User: The target is Maintenance of telomere capping protein 2 (MTC2) from Saccharomyces cerevisiae.

Target sequence: MGDHNLPDFQTCLKFSVTAKKSFLCMYRDSVSKEKLASSMPSTCDIQLKRAINDAYPGGGIKVTVLNSTTASLDSLATTHVKEFEIVIIPDINSLLQPDQAKLVKIMRDCTVAIEKAQSTRIFIGVVHWNNPVQPSGAAKDGDEAGKPAPKTRIFLPTSLRMGAWLKHKFWFACAPPYLDFESSTESSINTRANNSIGMAEEEKQEPESKRSIILNEEANLNDVFVGSTVRRYILDIMVHLRTHRLTYNAKAGGVYTNSLDDVVLLSRLIGLHSGKMFVSPSHVKEASRWYFPMHLELVQRSSMDSSLLYGSDPNLVDEMLEKLAKIKCEEVNEFENPLFLESLVVKNVLSKVVPPV

Starting nanobody, numbered sequentially: EVQLVESGGRLVRTGGSLRLSCAASGFTFSNYAMGWFRQAPGKEREVVAAISYSSGSTWHADFVKGRFTISRDNAKNTVYLQMNSLKPEDTAVYYCAAEPYFGTLEDWTYDYWGQGTQVTVSS

The predicted pose of the binder on its target:
Amino acid sequence: MGDHNLPDFQTCLKFSVTAKKSFLCMYRDSVSKEKLASSMPSTCDIQLKRAINDAYPGGGIKVTVLNSTTASLDSLATTHVKEFEIVIIPDINSLLQPDQAKLVKIMRDCTVAIEKAQSTRIFIGVVHWNNPVQPSGAAKDGDEAGKPAPKTRIFLPTSLRMGAWLKHKFWFACAPPYLDFESSTESSINTRANNSIGMAEEEKQEPESKRSIILNEEANLNDVFVGSTVRRYILDIMVHLRTHRLTYNAKAGGVYTNSLDDVVLLSRLIGLHSGKMFVSPSHVKEASRWYFPMHLELVQRSSMDSSLLYGSDPNLVDEMLEKLAKIKCEEVNEFENPLFLESLVVKNVLSKVVPPV
Amino acid sequence: EVQLVESGGRLVRTGGSLRLSCAASGFTFSNYAMGWFRQAPGKEREVVAAISYSSGSTWHADFVKGRFTISRDNAKNTVYLQMNSLKPEDTAVYYCAAEPYFGTLEDWTYDYWGQGTQVTVSS
């Protein structure tokens, strides 16, 4: 059941800071009723700033909130910061195409700067989502000779309103942080300490591992072994995702060759987090559940894709998409995960690809 | 049934102002990006302005910069185009259109279109 949920913010933040990767944070349009009862805070940027400061006290990370305007993007492109900077984009999926394209260029330049050790800037894109209501009634119309132009039915709930090239600048998506003013830092620390009891038993012969710090996290990460059979397993998963019936073939299902490096890196992080200096098939499965759902490109509607190139009966494609839309509308709400269908595709592929012994 | 109904187009003098409205029905308006397009006689249809589903982002073509402003009211299911400092070259049929994704500038991505409203700017 846990594989239906988005990963938690605190773990995703730590992995992304260590790996110097940008990630998405998924906020439902209406905040949880529990948070409304507690009356704080009113915006996602306040919650995210609080969670980042709790995870990295002492001011080692500069947090900048980007107002979603063209002028703010232009300003960001020319600003240089010496610290590790996290830029929060509070409503990334409200950006229109020209500003999304501008952001892609900015993020590409930031990646180059990281590679050259000139500066470190990563992004948290906040995606506001809801479960769209499909246009009603159109599917019941008589379908006779003058098949009317499709009423632009949305068979699957809205994509994240992000172009594929922008989505590829972020490596995964996570749940929002739980807001807890009085104990967020202490609770997180205590939870980490308690959760590491099993790791502590494994690491009891490492007396200073708790003080082994940000300074050495990259070094430890690079020491996590990835065997050739494990790399081949990742490639097998990618091939099965690209060729899955529900993925959009014209875009390789959203699975590109650079996905290998990201999944390898994430698998190392998961392995290291569990106290291992090697990547196992179980680490790859978990990395795949985090990474691929956000990147998959599913067939969403017949009017938008080359589904007519299936060579199959258009009526059968419409029937399949209609069934998937019903599932997505119901299950996305229950699990608070706009990527539920994508996660099901990944789960299906992982069940069929044989891991190495 | 999805409908987009433009209104407010008329004859105005150079330098005048005009506000176009587009009333939407038959779909969840707050989930759609909205655009204004125009087509002058003998010319190709061109994007004038676009606005995100949440009103968080707007875009305006360079040829209308500073003169036109797109806005929306999700409570009234309406998108607007305020047109100031009108010029004779602004004479065109203006179309409202809806796009269910992230608001591209390409007319072929828009699913729903209005019938258009004529704007004529006289010298």

All structures and binding outcomes here are predictions, with no measurements behind them. What does Ala33Glu + Ser55Gly do to the binder?

Reply: This variant is computed to be strongly unfavorable. Neither Ala33 in CDR1 nor Ser55 in CDR2 has a steady target contact beforehand, and the mutated binder cannot be placed reliably, so the contacts offer no explanation. The starting sequence remains the working design.

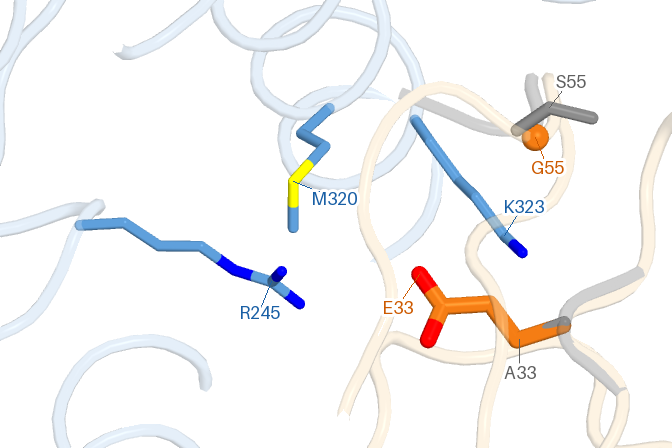
Ala33Glu + Ser55Gly near target Arg245, Met320 and Lys323, with the old binder overlaid on the new pose, old side chains gray, new ones orange and target residues blue. Each close-up shows one of several predicted models, with close polar atoms joined by dashes; the text counts only contacts that most of the models share.

User: What about Ser55Gly + Thr104Tyr + Trp108Ser?

Reply: These are computed to be very unfavorable. Only Thr104, in CDR3, starts with a steady partner, target Gln97. A bulky tyrosine may fit poorly there, but with three mutations and an uncertain pose, that is conjecture.

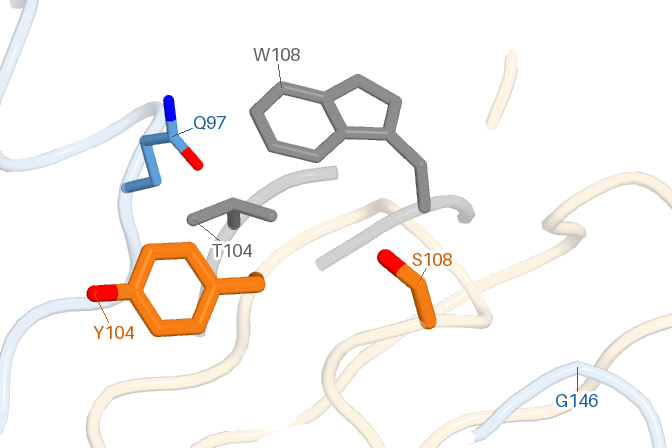
Thr104Tyr and Trp108Ser with target Gln97 and Gly146.

User: And Ser54Gly alone?

Reply: It is computed to be unfavorable. Ser54 in CDR2 only grazes target Asp91 and Ser94, yet the glycine variant has no dependable pose. Added loop flexibility could matter; such faint contacts explain little.

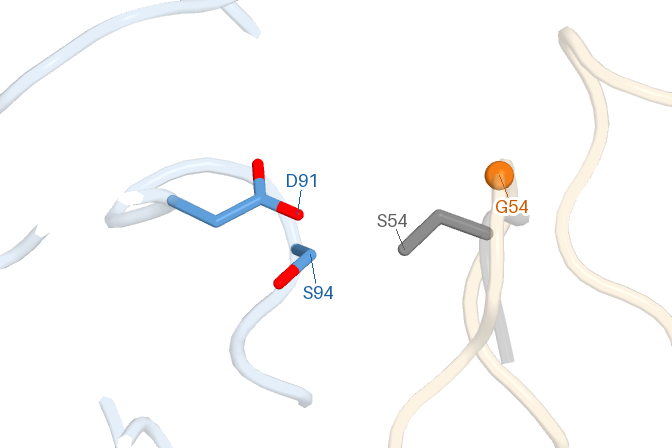
Ser54Gly beside target Asp91 and Ser94.

User: How does Tyr53Ser + Ser54His fare?

Reply: The pair is computed to be strongly unfavorable. Binder Tyr53 hydrogen-bonds to target Asp91 and rests against Ser94 and Arg161. Serine probably cannot span that surface, although the new pose is uncertain and His54 may share the blame.

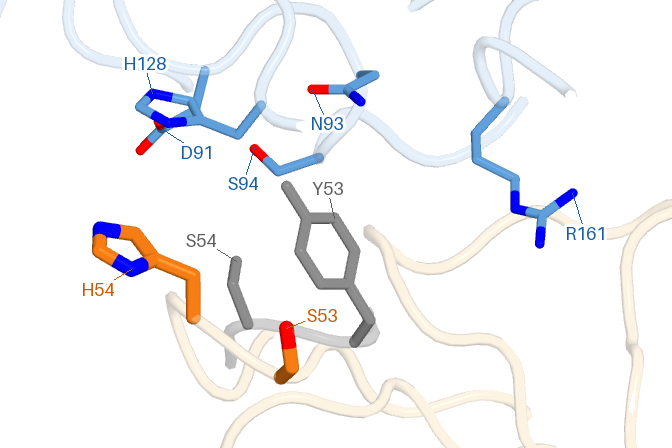
Tyr53Ser + Ser54His with target Asp91, Ser94 and Arg161.

User: What happens with Ala33His + Ser55Gly?

Reply: The result is computed to be about neutral, so the working design stays. Unlike alanine, His33 reaches target Ser94 and Leu96, while position 55 remains unengaged. The pose shifts, however, separating binder Ser57, Tyr101 and Phe102 from target Leu96, Ser159 and Gln97, respectively. Gains and losses may cancel.

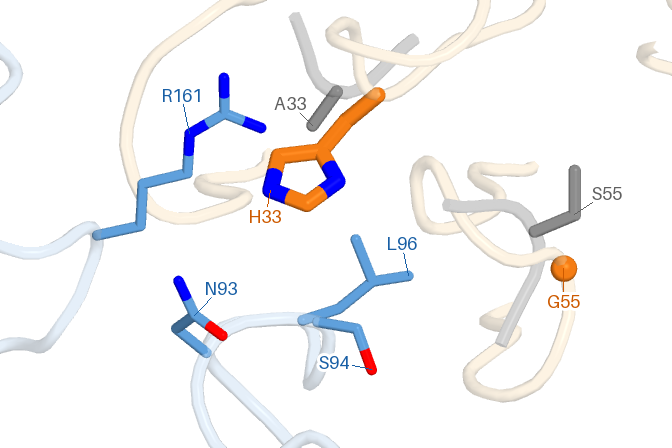
Ala33His + Ser55Gly near target Ser94 and Leu96.

User: And Ala33Asn + Ser55Gly?

Reply: This is computed to be favorable and becomes the working design. Asn33 gains packing against target Leu96, while Gly55 has no steady partner. In a shifted pose, binder Tyr53 and Ser54 gain hydrogen bonds to target Asn93 and Ser94, though binder Tyr101 leaves target Ser159. The Glu33 and His33 variants also carry Gly55, which suggests that a compact, neutral amide suits this spot better than an acid or a ring.

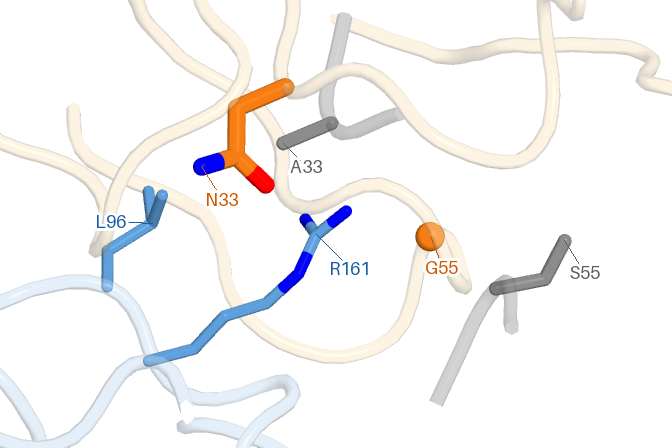
Ala33Asn + Ser55Gly with target Leu96 and Arg161.

User: What does Asn33Ala + Glu99Asp + Pro100Glu do?

Reply: It is computed to be very unfavorable. Ala33 hardly reaches target Leu96, and binder Ser54 loses its bond to target Ser94. In CDR3, position 99 stays unengaged and position 100 still only brushes target Arg161. Losing proline may also loosen the loop.

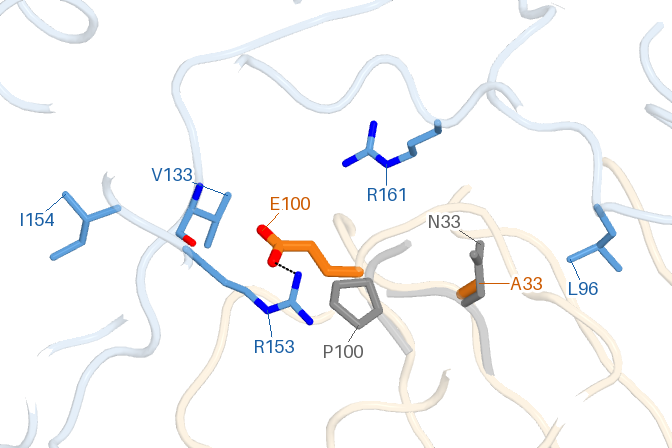
Pro100Glu and Asn33Ala with target Leu96, Arg153 and Arg161.

User: How about Asn33Ala + Leu105Tyr?

Reply: That too is computed to be strongly unfavorable. In the working design, Asn33 and Leu105 lie against target Leu96 and Pro98. Shrinking one and enlarging the other could spoil that fit, but no trustworthy pose emerges to show it.

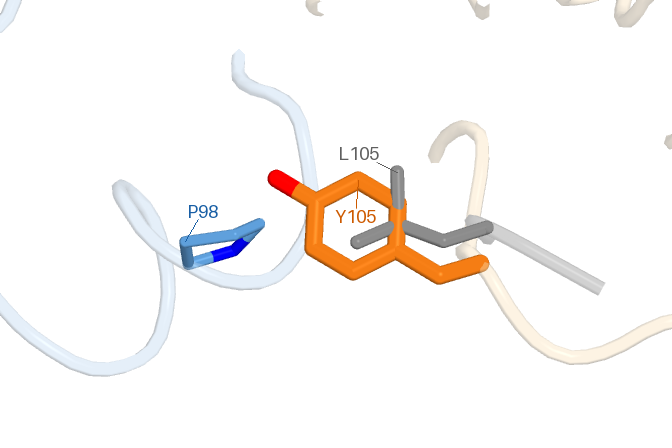
Leu105Tyr beside target Pro98.

User: And Asn33Ala + Glu99Gly?

Reply: The combination is computed to be highly unfavorable, with an unresolved pose. It removes the asparagine that meets target Leu96. Binder Glu99 has no steady target contact, so any cost there may involve the shape of CDR3.

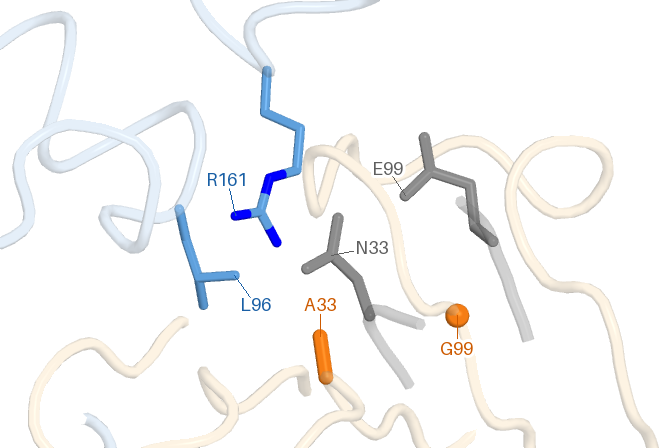
Asn33Ala + Glu99Gly near target Leu96 and Arg161.

User: What of Asn33Ala + Leu105Val?

Reply: Again the change is computed to be very unfavorable, without a reliable pose. The shorter side chains may fall short of target Leu96 and Pro98. These four variants share Asn33Ala, which casts suspicion on it, but none isolates it. The working design keeps Asn33.

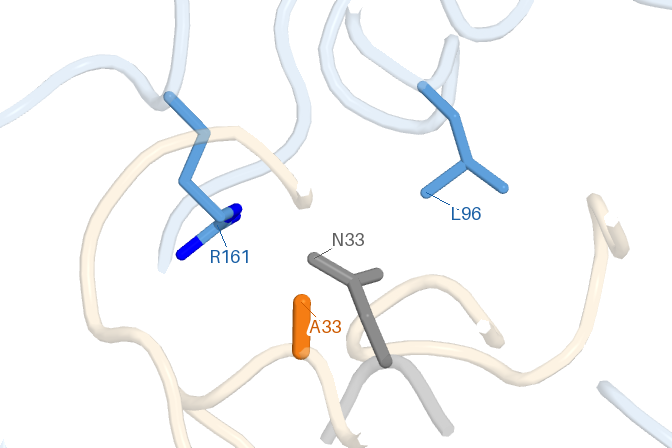
Asn33Ala with target Leu96 and Arg161.

User: What comes of Ser54Arg + Phe102Met + Asp107Lys + Asp111Gln?

Reply: Together they are computed to be favorable, and all four enter the working design. Where Ser54 hydrogen-bonds to target Ser94, Arg54 forms salt bridges with target Asp29 and Asp91 and lies against Ser94 and His128. Met102 keeps target Arg161, adds Met162 and Gly163, and trades packing on Gln97 for a backbone hydrogen bond. Binder positions 107 and 111 remain unengaged, and the shifted pose takes Asn33 off target Leu96. A long cation reaching two acids plausibly helps, though its share is not isolated.

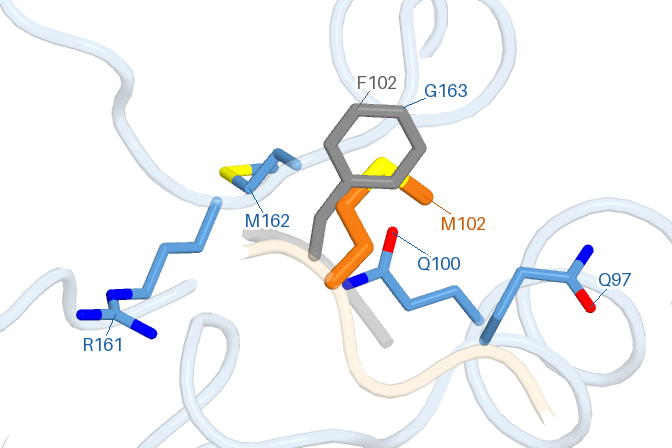
Phe102Met with target Gln97, Arg161, Met162 and Gly163.

User: How does Ala50Leu + Arg54Gln + Gly103Tyr compare?

Reply: It is computed to be strongly unfavorable. Gln54 replaces both salt bridges with a hydrogen bond to target Asp91, and Leu50, like alanine, only skims target Leu96. The binder sits differently, with Tyr103 exchanging glycine's backbone bond to target Gln97 for contacts around target Trp129 and Leu160. These new contacts apparently do not repay the losses.

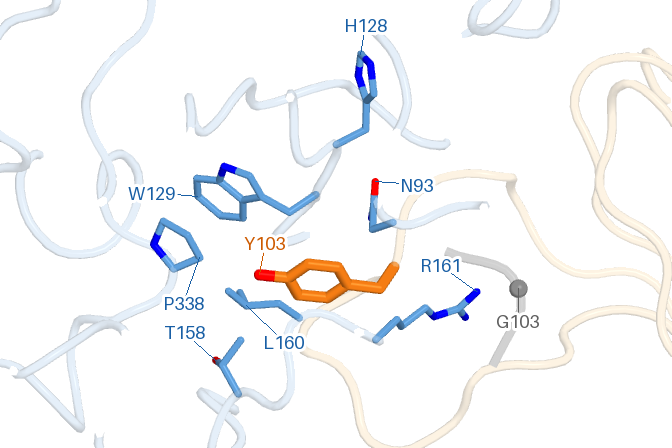
Gly103Tyr near target His128, Trp129 and Leu160, with the old binder overlaid on the new pose.

User: What about Thr58Tyr?

Reply: Its effect is computed to be roughly neutral, and it is not kept. Threonine scarcely meets target Thr70, whereas Tyr58 packs there and adds a hydrogen bond through its backbone. Elsewhere in CDR2, Ser52 and Tyr53 lose bonds to target Ser94 and Asn93, perhaps offsetting the gain.

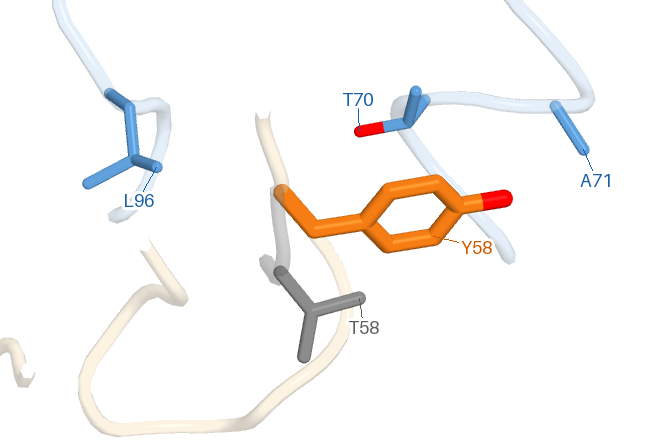
Thr58Tyr with target Thr70, Ala71 and Leu96.

User: And Thr104Ser + Lys107Asp?

Reply: This pair is computed to be essentially neutral, leaving the working design unchanged. Ser104 hydrogen-bonds to target Gln97 instead of packing against it, while some CDR2 contacts with target Leu95 and Leu96 disappear. Binder position 107 finds no steady partner with either charge.

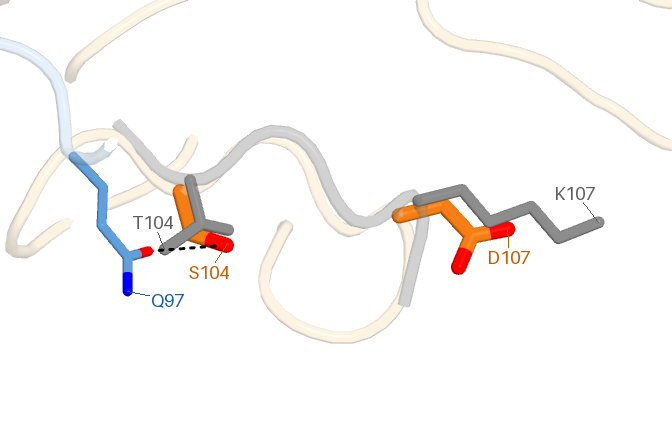
Thr104Ser + Lys107Asp with target Gln97.

User: What does Met102Leu do?

Reply: Leucine is computed to be slightly favorable and is carried forward. It retains methionine's backbone bond to target Gln97 and its packing on Arg161, Met162 and Gly163, while binder Tyr101 loses a backbone bond to target Arg161. The contacts do not explain the small gain.

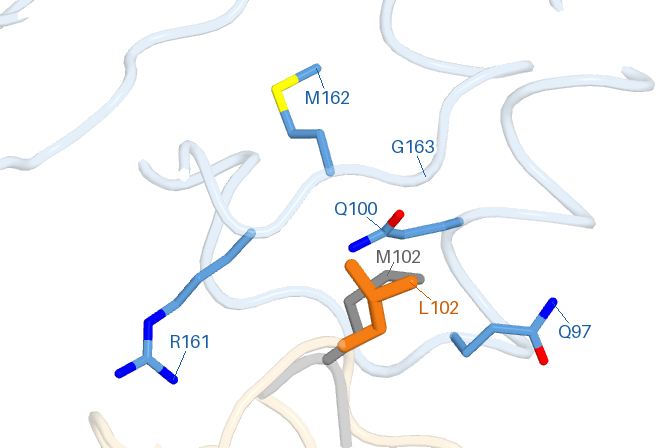
Met102Leu among target Gln97, Arg161 and Met162.

User: How about Gly56Tyr + Leu102Phe + Leu105Met?

Reply: This set is computed to be favorable and becomes the working design. Gly56 hardly meets the target, but Tyr56 hydrogen-bonds to the backbone of target Leu66 and covers Ser68, Ile89, Pro90, Asp91, Ser94 and Leu95. Met105 adds target Leu96 to its Pro98 contact, and Phe102 keeps leucine's partners except target Gly163. A ring with a polar tip seems well suited to the mixed surface near binder position 56, but no mutation can take sole credit.

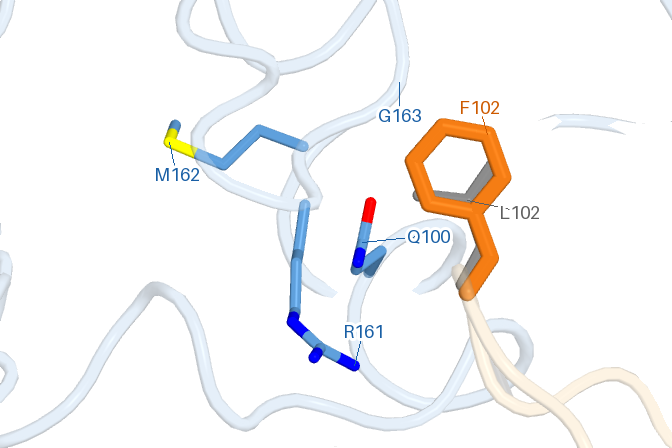
Leu102Phe with target Gln100, Arg161, Met162 and Gly163.

User: What happens with Gly103Gln?

Reply: It is computed to be about neutral and is not adopted. Gln103 preserves the backbone bond to target Gln97, bonds to the Leu95 backbone and leans on Leu96 and Arg161. Meanwhile, binder Asn33 and Ser57 lose their packing on target Leu96, so contact seems mostly redistributed.

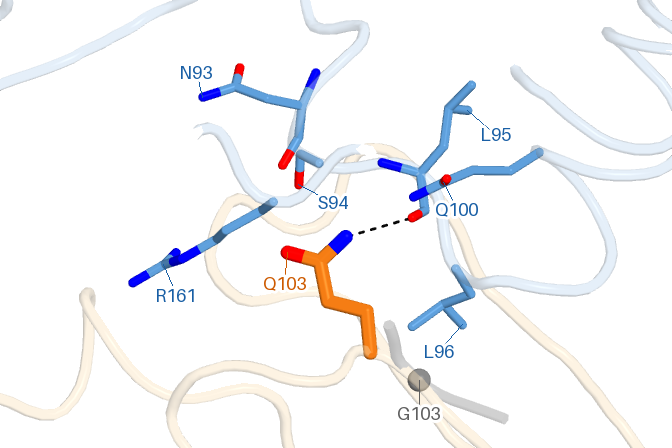
Gly103Gln near target Leu95, Leu96 and Arg161.

User: And Tyr53His + Arg54Gln?

Reply: These mutations are computed to be strongly unfavorable. His53 still touches target Ser94 and Arg161 but loses tyrosine's hydrogen bonds to Asn93. Gln54 retains only packing on target Ser94, with no salt bridges, and binder Tyr56 loses its bond to target Leu66. The shorter side chains and missing charge probably unravel the CDR2 network.

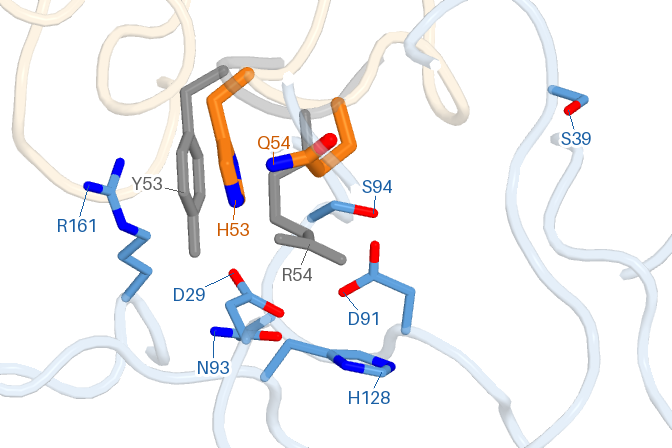
Tyr53His + Arg54Gln with target Asp29, Asp91, Asn93 and Ser94.

User: Which design is best overall, and what does this target want?

Reply: The best carries Ala33Asn + Ser54Arg + Ser55Gly + Gly56Tyr + Leu105Met + Asp107Lys + Asp111Gln. It is computed to be far more favorable than the start, with a confidently predicted interface.

Its sequence is: EVQLVESGGRLVRTGGSLRLSCAASGFTFSNYNMGWFRQAPGKEREVVAAISYRGYSTWHADFVKGRFTISRDNAKNTVYLQMNSLKPEDTAVYYCAAEPYFGTMEKWTYQYWGQGTQVTVSS

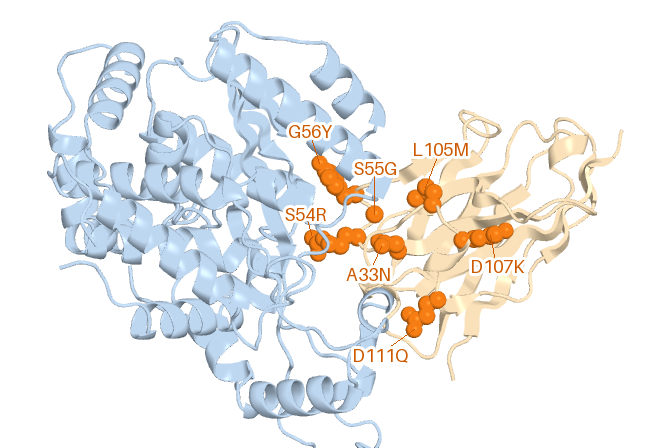
The whole final complex, with the target pale blue, the binder pale orange and side chains that differ from the start as orange spheres.

The predictions favor a binder that grips the target stretch from Asp91 to Pro98 with both CDR2 and CDR3. In CDR2, they favor Tyr53 for hydrogen bonds to target Asn93, a long, positive Arg54 for target Asp29 and Asp91, and an aromatic Tyr56 over target Ile89 and Pro90, with small, polar Ser52 and Ser57 bonding to the target backbone. In CDR1, compact Asn33 suits the space beside target Leu96.

In CDR3, they favor a hydrophobic residue at 102 against target Arg161 and Met162, backbone bonds from binder positions 102 and 103 to target Gln97, and leucine or methionine at binder position 105 against target Pro98.

They argue against glycine at binder position 54 and, on evidence from combined mutations only, against alanine or glutamate at 33, shortening Tyr53, neutralizing Arg54, or placing tyrosine at 103 to 105. Extra contacts bring little predicted benefit when they displace those already holding this central stretch.